Nanobody designs against a RelE/ParE family toxin

The target is a type II toxin-antitoxin system RelE/ParE family toxin from Alphaproteobacteria: MRWKIVVHQKALEEIDNLPVEMRAKLARLLEIIQSVGPLGLCEPYAKSLGQKLWEIRLRGKDGIARVIYVALSNQTVGILHAFIKKTQKTPKQALDCAKKRLKEL

The starting nanobody, numbered sequentially along its chain, is: DVQLVESGGGVVQPGGSLRLSCVASGYGEIFLYMGWYRQAPGKEREKVAHIRLLGKPVYADSAKGRFTISRDESKNTVYLQMNSLRPEDTAAYYCRAFASRSLSFYWGQGTLVTVSS

In silico complex, binder last:
Amino acid sequence: MRWKIVVHQKALEEIDNLPVEMRAKLARLLEIIQSVGPLGLCEPYAKSLGQKLWEIRLRGKDGIARVIYVALSNQTVGILHAFIKKTQKTPKQALDCAKKRLKEL
Amino acid sequence: DVQLVESGGGVVQPGGSLRLSCVASGYGEIFLYMGWYRQAPGKEREKVAHIRLLGKPVYADSAKGRFTISRDESKNTVYLQMNSLRPEDTAAYYCRAFASRSLSFYWGQGTLVTVSS
């Protein structure tokens, strides 16, 4: 049984702009989600942000990328926001961005 | 390994119609986004329409009401039905897609559309 992944249009651009190493790590984690669902990303790989939002951390030589996602109905995961920690964005700004994008899925 | 191949371009009179197709291929890939862009001579490439996996179509203002984007997920193919064509629609039309395994955007090589008398 396979989970579906959908990605917000702005998150597609953000993922495309990640360093190759981080994108490769993200791709492997997304294959796990597709195979066994989001519970296959247990701690320490995923952290709850509250309000059904979750975060993946991707460490690489260029810093730490953070990817915010949500579990949706019908075995679907929505990828909402991807960014590198060095961007000066506060946790609240990132969460607010993800909440807005969730409404736009 | 990802390839996007467009087809369906050609020469058509004003008021005519064309249907563009783009077949996307790649081992094990799911295409999370597929869309159409165009570039007229001397202008920047601009979005025409896109459709995300499980999403609704999105159109640029210049395409609304005249163009329809659709996709056949079983064939990894996206279509652009273009009706009521105008000389201003003359451009090279490019397919763009986001592939799930590489997590990257790709472009096709384009198909030419010429609208003239």

All structures and binding effects here are inferred by computation rather than observed.

Mutant 1. F98Q/F105K versus the starting design: the mutant is predicted to bind far more weakly. In the binder's CDR3, F98 rests against target L12 and I15, while F105 covers target L12, E13 and D16 and hydrogen-bonds to D16 through its backbone. The mutant cannot be placed reliably on the target. Two polar side chains probably make a poor cover for this partly hydrophobic helix face.

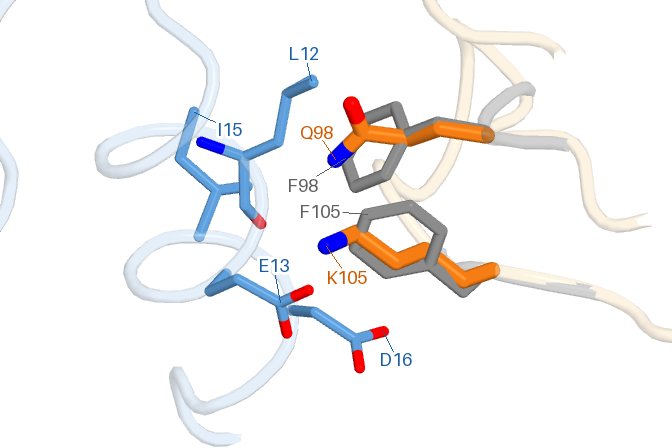
F98Q/F105K laid onto the earlier pose by target L12, E13, I15 and D16, with old side chains gray, new ones orange and target residues blue. Each close-up shows one of several predicted models, with close polar atoms joined by dashes; the text counts only contacts that most of the models share.

Mutant 2. My guess from the prediction is that R52K/F105M greatly weakens binding. Binder R52, in CDR2, hydrogen-bonds to the backbone of target V7 on a strand. Lysine keeps its charge but not its guanidinium group, and methionine keeps the hydrophobicity of binder F105 but not its ring. No dependable pose emerges, and either swap could be responsible.

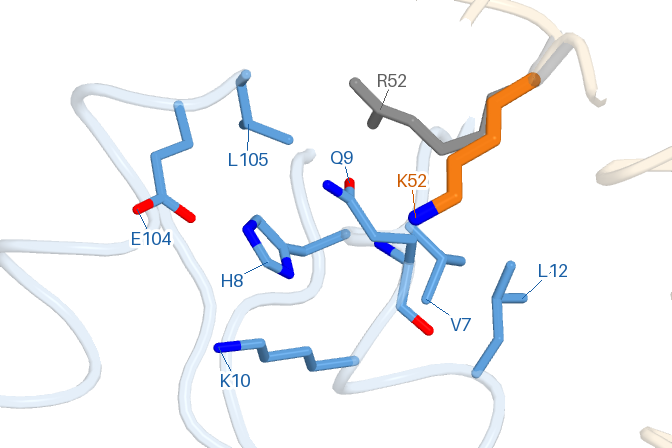
R52K laid onto the earlier pose, near target V7, H8 and Q9.

Mutant 3. I30P/S104P is worth a look, because it is predicted to impair binding severely. Binder I30, in CDR1, only grazes target Q34, whereas S104 in CDR3 hydrogen-bonds to target R23. Proline has no hydroxyl to offer and restricts the backbone of both loops, which may be why the mutant's placement is uncertain.

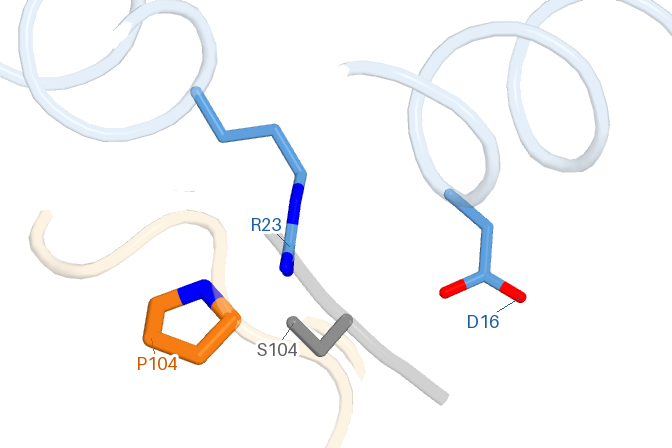
S104P with target D16 and R23.

Mutant 4. Set F98I/F105H against the incumbent, still the starting design, and predicted binding is far weaker. These swaps are gentler than those in mutant 1: isoleucine stays hydrophobic and histidine keeps a ring. Even so, no trustworthy pose results. The patch around target L12 and I15 may need the size and shape of phenylalanine at one or both binder positions.

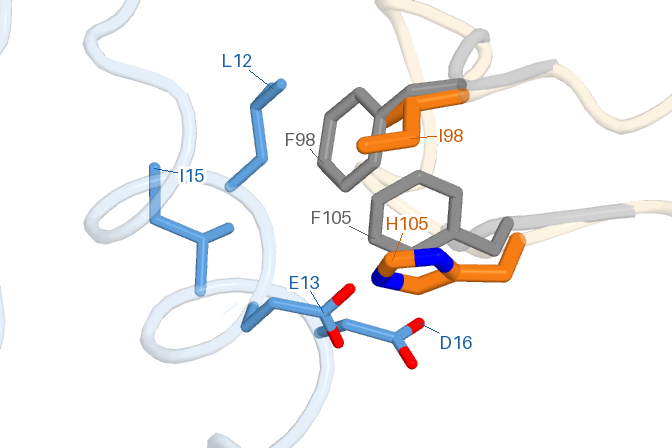
F98I/F105H laid onto the earlier pose, by target L12, E13, I15 and D16.

Mutant 5. My reading is that E29T/R101S leaves predicted binding about unchanged. Binder position 29, in CDR1, makes no lasting contact as either residue. In CDR3, R101 gives up a salt bridge to target E31, and the serine merely brushes target A27, while binder R52 gains contact with target H8. Either that bridge is worth little or the other changes offset its loss. The incumbent stays.

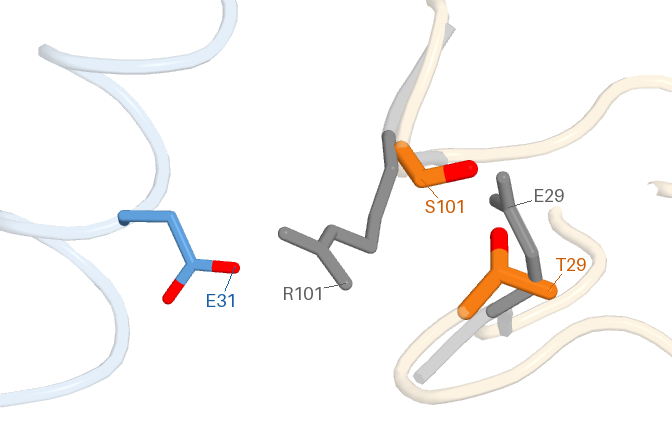
E29T/R101S, with target E31 drawn.

Mutant 6. Y33F/R52N deserves a look, because it is predicted to improve binding greatly. Binder residue 33, in CDR1, lies against target L12 with or without its hydroxyl. N52 loses the arginine's hydrogen bond to the target V7 backbone and just skims V6, and binder L54 leaves target K4. These losses do not explain the gain. Phenylalanine may suit the leucine's surroundings better, but neither swap is isolated. Both carry forward in the new incumbent.

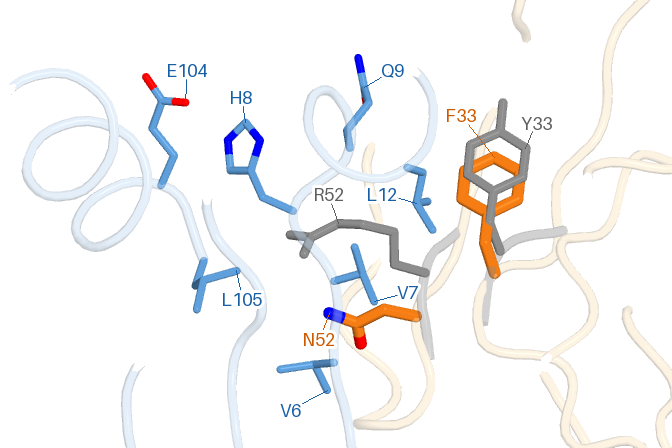
Y33F/R52N near target V6, V7, H8, Q9 and L12.

Mutant 7. For L54Y/L103P versus the incumbent, the prediction is much weaker binding. Binder L54, in CDR2, touches target V6, and L103 in CDR3 nestles among target I15, R23, L26, A27 and L30. The mutant finds no convincing pose. Proline would fill that largely hydrophobic helical pocket poorly and constrain the loop, although the bulkier tyrosine could also contribute.

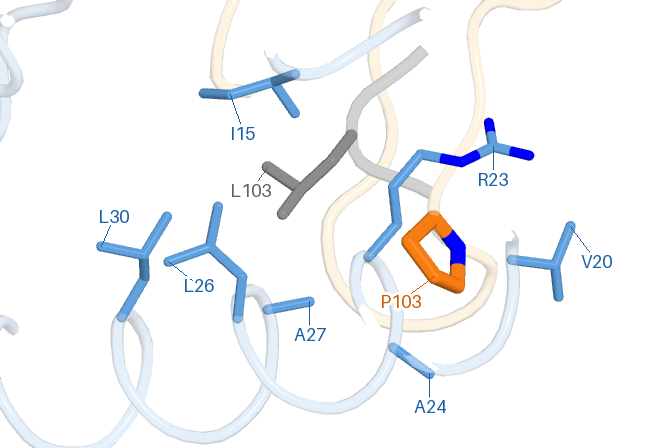
L103P with target I15, R23, L26, A27 and L30.

Mutant 8. Going by the prediction, my guess is that L53Y/S100R strengthens binding. In CDR2, L53 has only glancing contact with target K4, I5 and V6; the tyrosine lies against target V6, V7, H8 and L105 and hydrogen-bonds to the E104 backbone. In CDR3, S100 hardly reaches target A27; the arginine forms a salt bridge with target E31 and a hydrogen bond to Q34. Both longer side chains plausibly help, and this mutant becomes the incumbent.

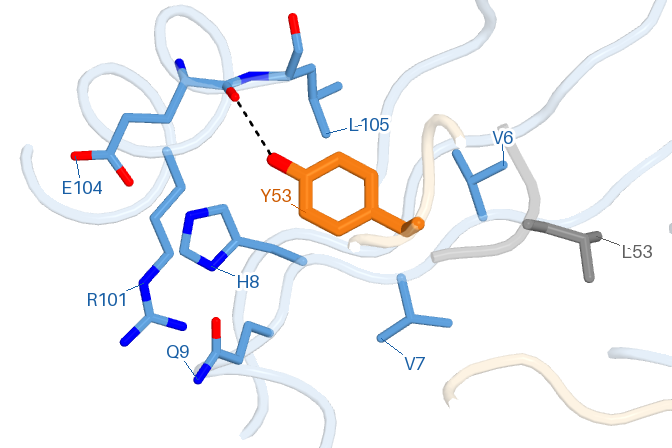
L53Y, with the old binder laid onto the new pose, near target V6, V7, H8, E104 and L105.

Mutant 9. I30T/N52R merits attention, because it is predicted to improve binding. Binder T30 drops the isoleucine's faint touch on target Q34. N52 has no persistent contact in the incumbent, while the restored arginine hydrogen-bonds to the target V7 backbone and rests against H8 and Q9. Binder L54 also regains target K4. The contacts point to arginine, which hints that the gain in mutant 6 came from Y33F, though neither inference is tested alone. Both swaps join the incumbent.

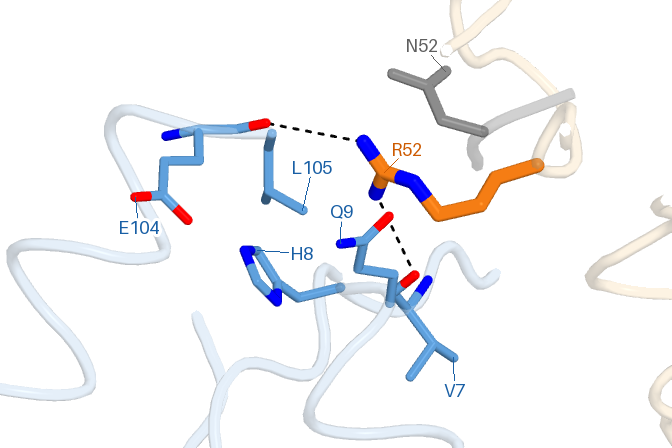
N52R near target V7, H8 and Q9.

Mutant 10. So, R101Y/F105Y versus the incumbent: the mutant is expected to bind far more weakly. Binder R101 now only brushes target A27, while F105 still covers target L12, E13 and D16. The mutant has no reliable placement. The added hydroxyl at 105 may fit badly against the helix, but a ring at 101 could also disturb CDR3.

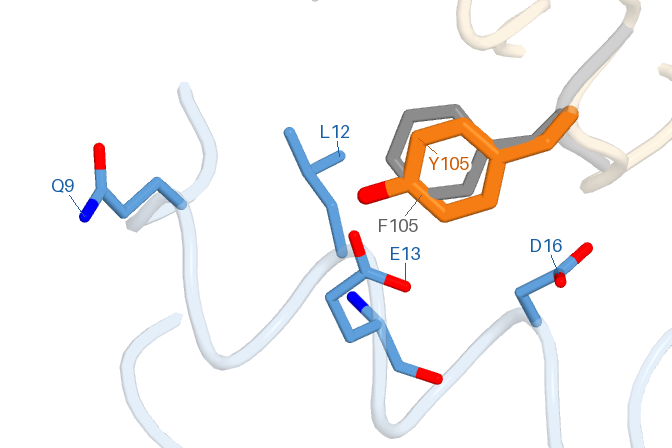
F105Y laid onto the earlier pose, by target Q9, L12, E13 and D16.

Mutant 11. My guess from the model is that R52N/R100L weakens binding. Binder N52 lets go of target V7, H8 and Q9. L100 keeps the arginine's contact with target L30 and touches E31, but cannot make the salt bridge or the hydrogen bond to Q34. Elsewhere, binder T30 picks up target Q34, L32 settles against target I5 and V7, and L54 loses target K4. The new contacts apparently fall short of replacing the arginines.

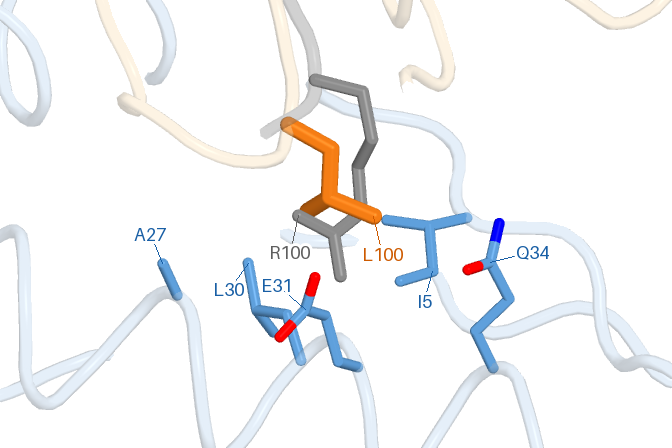
R100L with target I5, L30, E31 and Q34.

Mutant 12. H50Q/R100L is worth examining, because it is predicted to impair binding sharply. Binder H50, in CDR2, both lies against target Q9 and hydrogen-bonds to it; glutamine keeps only the bond. L100 retains target L30 but loses E31 and Q34. Binder F33 gains target Q9, and R52 slips off target H8. The drop exceeds that of mutant 11, which shares R100L, suggesting that the histidine ring matters.

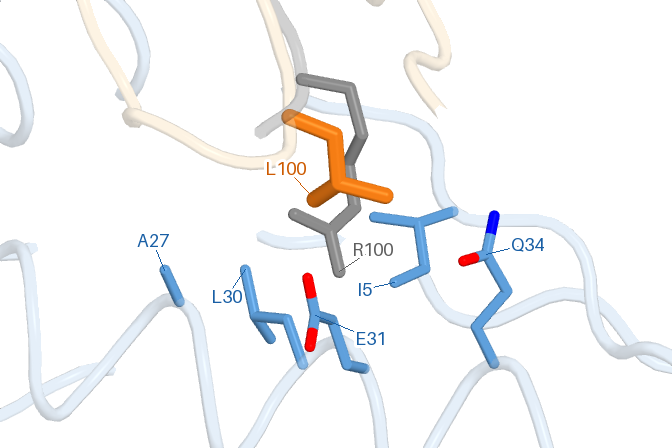
R100L near target A27, L30, E31 and Q34.

Mutant 13. Comparing Y53W/R100F with the incumbent, predicted binding is weaker. Binder Y53 no longer holds the contacts seen in mutant 8 and only skims target K4, I5 and V6; tryptophan sits more firmly on K4 and I5. F100 spreads over target I5, L30, E31 and Q34, but without a salt bridge or hydrogen bond. Broader packing seems not to repay the loss of those polar interactions.

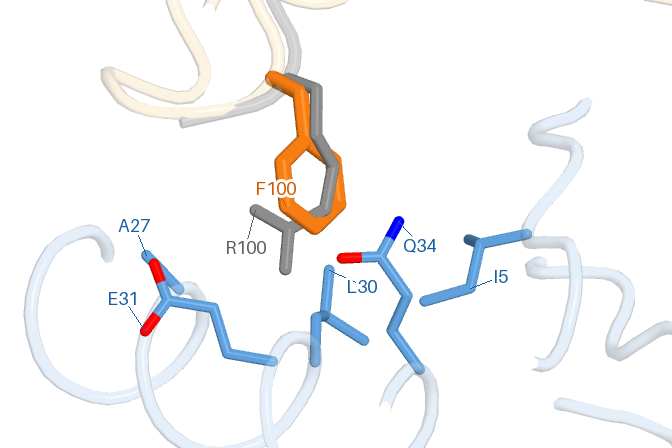
R100F with target I5, L30, E31 and Q34.

Mutant 14. I read L54F/F98N as greatly weakening predicted binding. Binder L54 lies on the target strand at K4 and V6, and F98 on the helix at L12 and I15. No credible pose is found. A small polar asparagine would leave that hydrophobic pair poorly covered, in keeping with the earlier swaps at 98, though the larger residue at 54 may add to the cost.

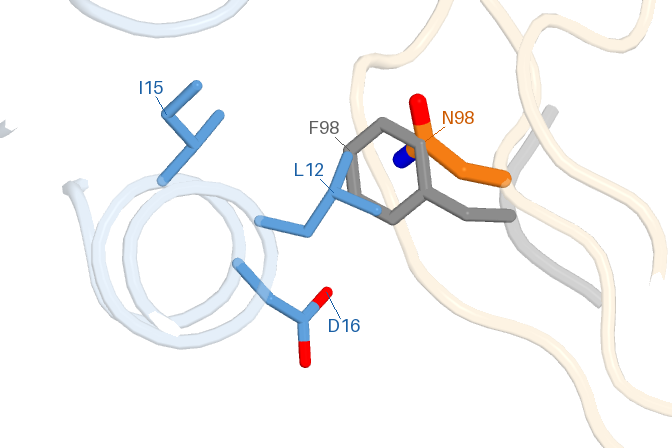
F98N with target L12, I15 and D16.

Mutant 15. L32Y/F98P bears a look, because it is expected to impair binding heavily. Binder L32, in CDR1, makes only light contact with target I5, V7 and L12, and tyrosine might crowd that space. Proline removes the ring of binder F98 from target L12 and I15 and stiffens CDR3. With the pose unresolved, these explanations cannot be separated.

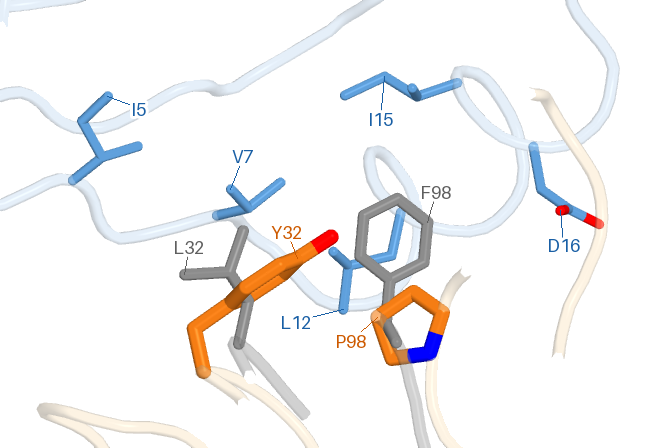
L32Y/F98P laid onto the earlier pose, by target I5, V7, L12 and I15.

Mutant 16. Y53R/F105R versus the incumbent: the mutant is modelled as binding far more weakly. Binder Y53 has only slight contact with the target strand to lose, whereas F105 sits on target L12, E13 and D16. Those acids might seem to invite arginine, yet the mutant cannot be placed with confidence, as with lysine in mutant 1. A close-fitting ring probably matters more here than opposite charge.

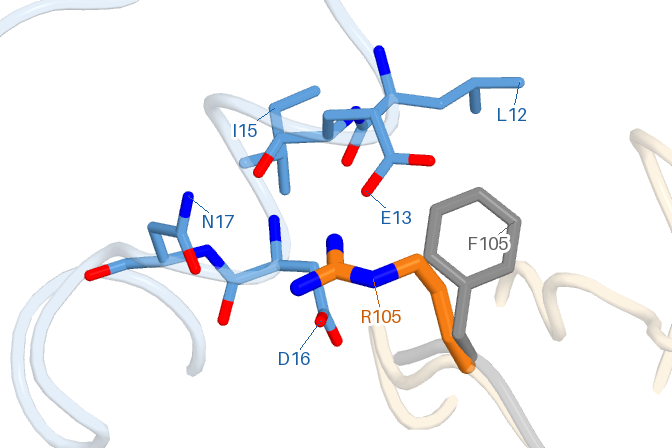
F105R laid onto the earlier pose, by target L12, E13 and D16.

Mutant 17. My guess, following the prediction, is that F33Y/F105W weakens binding by a large margin. The binder adopts a different pose, in which Y33 has no stable contact in place of the phenylalanine's hold on target L12. W105 abandons target L12, E13 and D16 for A27 and E31, hydrogen-bonding to the A27 backbone and, through its own backbone, to Q34. The starting design holds the original pose with Y33, so the bulky tryptophan is the likelier cause of the shift.

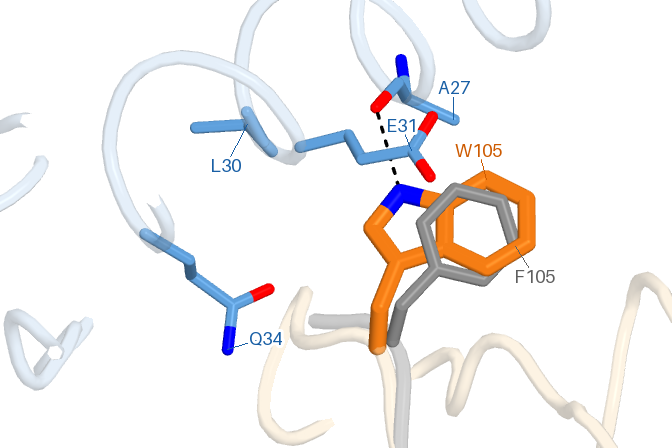
F105W, with the old binder laid onto the new pose, near target A27, L30, E31 and Q34.

Mutant 18. R96P/F98D is worth a look, since it is predicted to impair binding badly. Binder R96, at the base of CDR3, forms a salt bridge with target E13 that proline cannot make. Aspartate at 98 brings a charge to the ring's place beside target L12 and I15, on a helix that is already acidic. Either could explain why no firm pose appears.

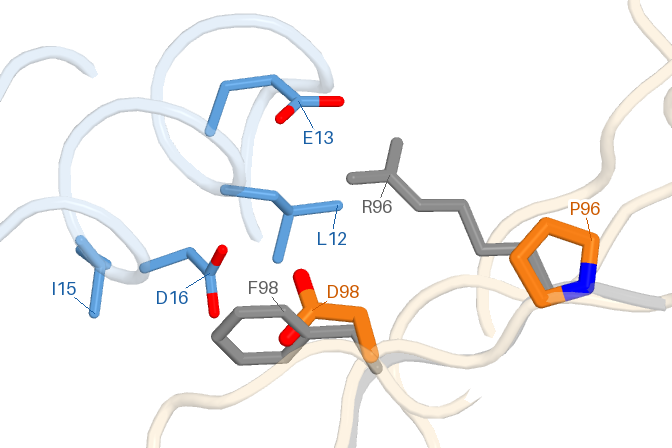
R96P/F98D laid onto the earlier pose, by target L12, E13, I15 and D16.

Mutant 19. So, Y53W/R100G versus the incumbent: predicted binding is far weaker. Binder W53 only grazes target K4, I5 and V6, as the tyrosine does. G100 gives up target L30, E31 and Q34, and binder S104 loses its hydrogen bond to target R23. Mutant 13 differs only in having phenylalanine at 100 and loses less, so side-chain bulk there appears useful, whether for packing or for steadying the loop.

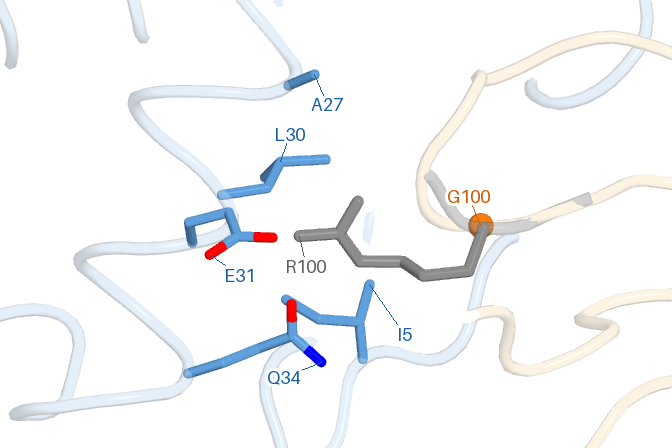
R100G near target L30, E31 and Q34.

The best design overall is mutant 9, which carries I30T/Y33F/L53Y/S100R relative to the start, with R52 restored. It is predicted to bind far better than the starting design, and its modelled interface is confident.

Its sequence is: DVQLVESGGGVVQPGGSLRLSCVASGYGETFLFMGWYRQAPGKEREKVAHIRYLGKPVYADSAKGRFTISRDESKNTVYLQMNSLRPEDTAAYYCRAFARRSLSFYWGQGTLVTVSS

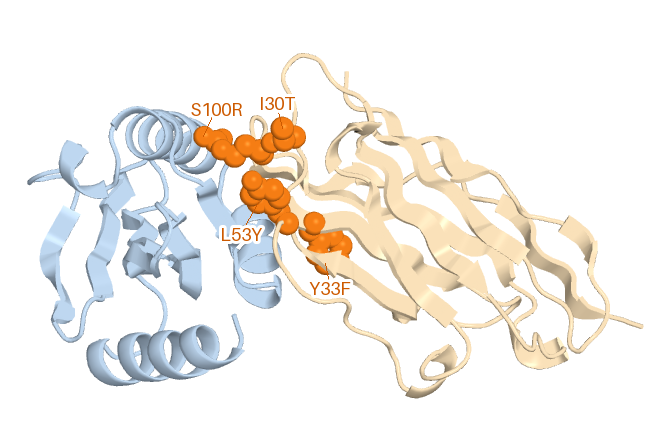
The whole final complex, with the target pale blue, the binder pale orange and the side chains that differ from the start as orange spheres.

The predictions favor a hydrophobic core on the target's helices: binder F98 and F105 around target L12, I15 and D16, F33 against target L12, and L103 in the pocket lined by target I15, L26, A27 and L30. Every mutant that replaces F98, F105 or L103 fares far worse, even with another aromatic at 105. Swaps are always paired, however, so the case for any single residue remains an inference.

Around that core, the predictions favor polar side chains with specific partners. Binder R100 spans target L30, E31 and Q34, R96 pairs with target E13, S104 bonds to target R23, and H50 meets target Q9. R52 reaches the target V7 backbone, beside L54 on the strand, although asparagine at 52 also appears in an improved design. Binder positions 29 and 101 tolerate small polar residues in the starting background, and the contacts of Y53 are too variable to rely on.

The predictions argue against prolines in the contacting loops, polar or charged replacements for the CDR3 phenylalanines, a larger ring at binder position 105, and trading R100 for a hydrophobic residue or glycine.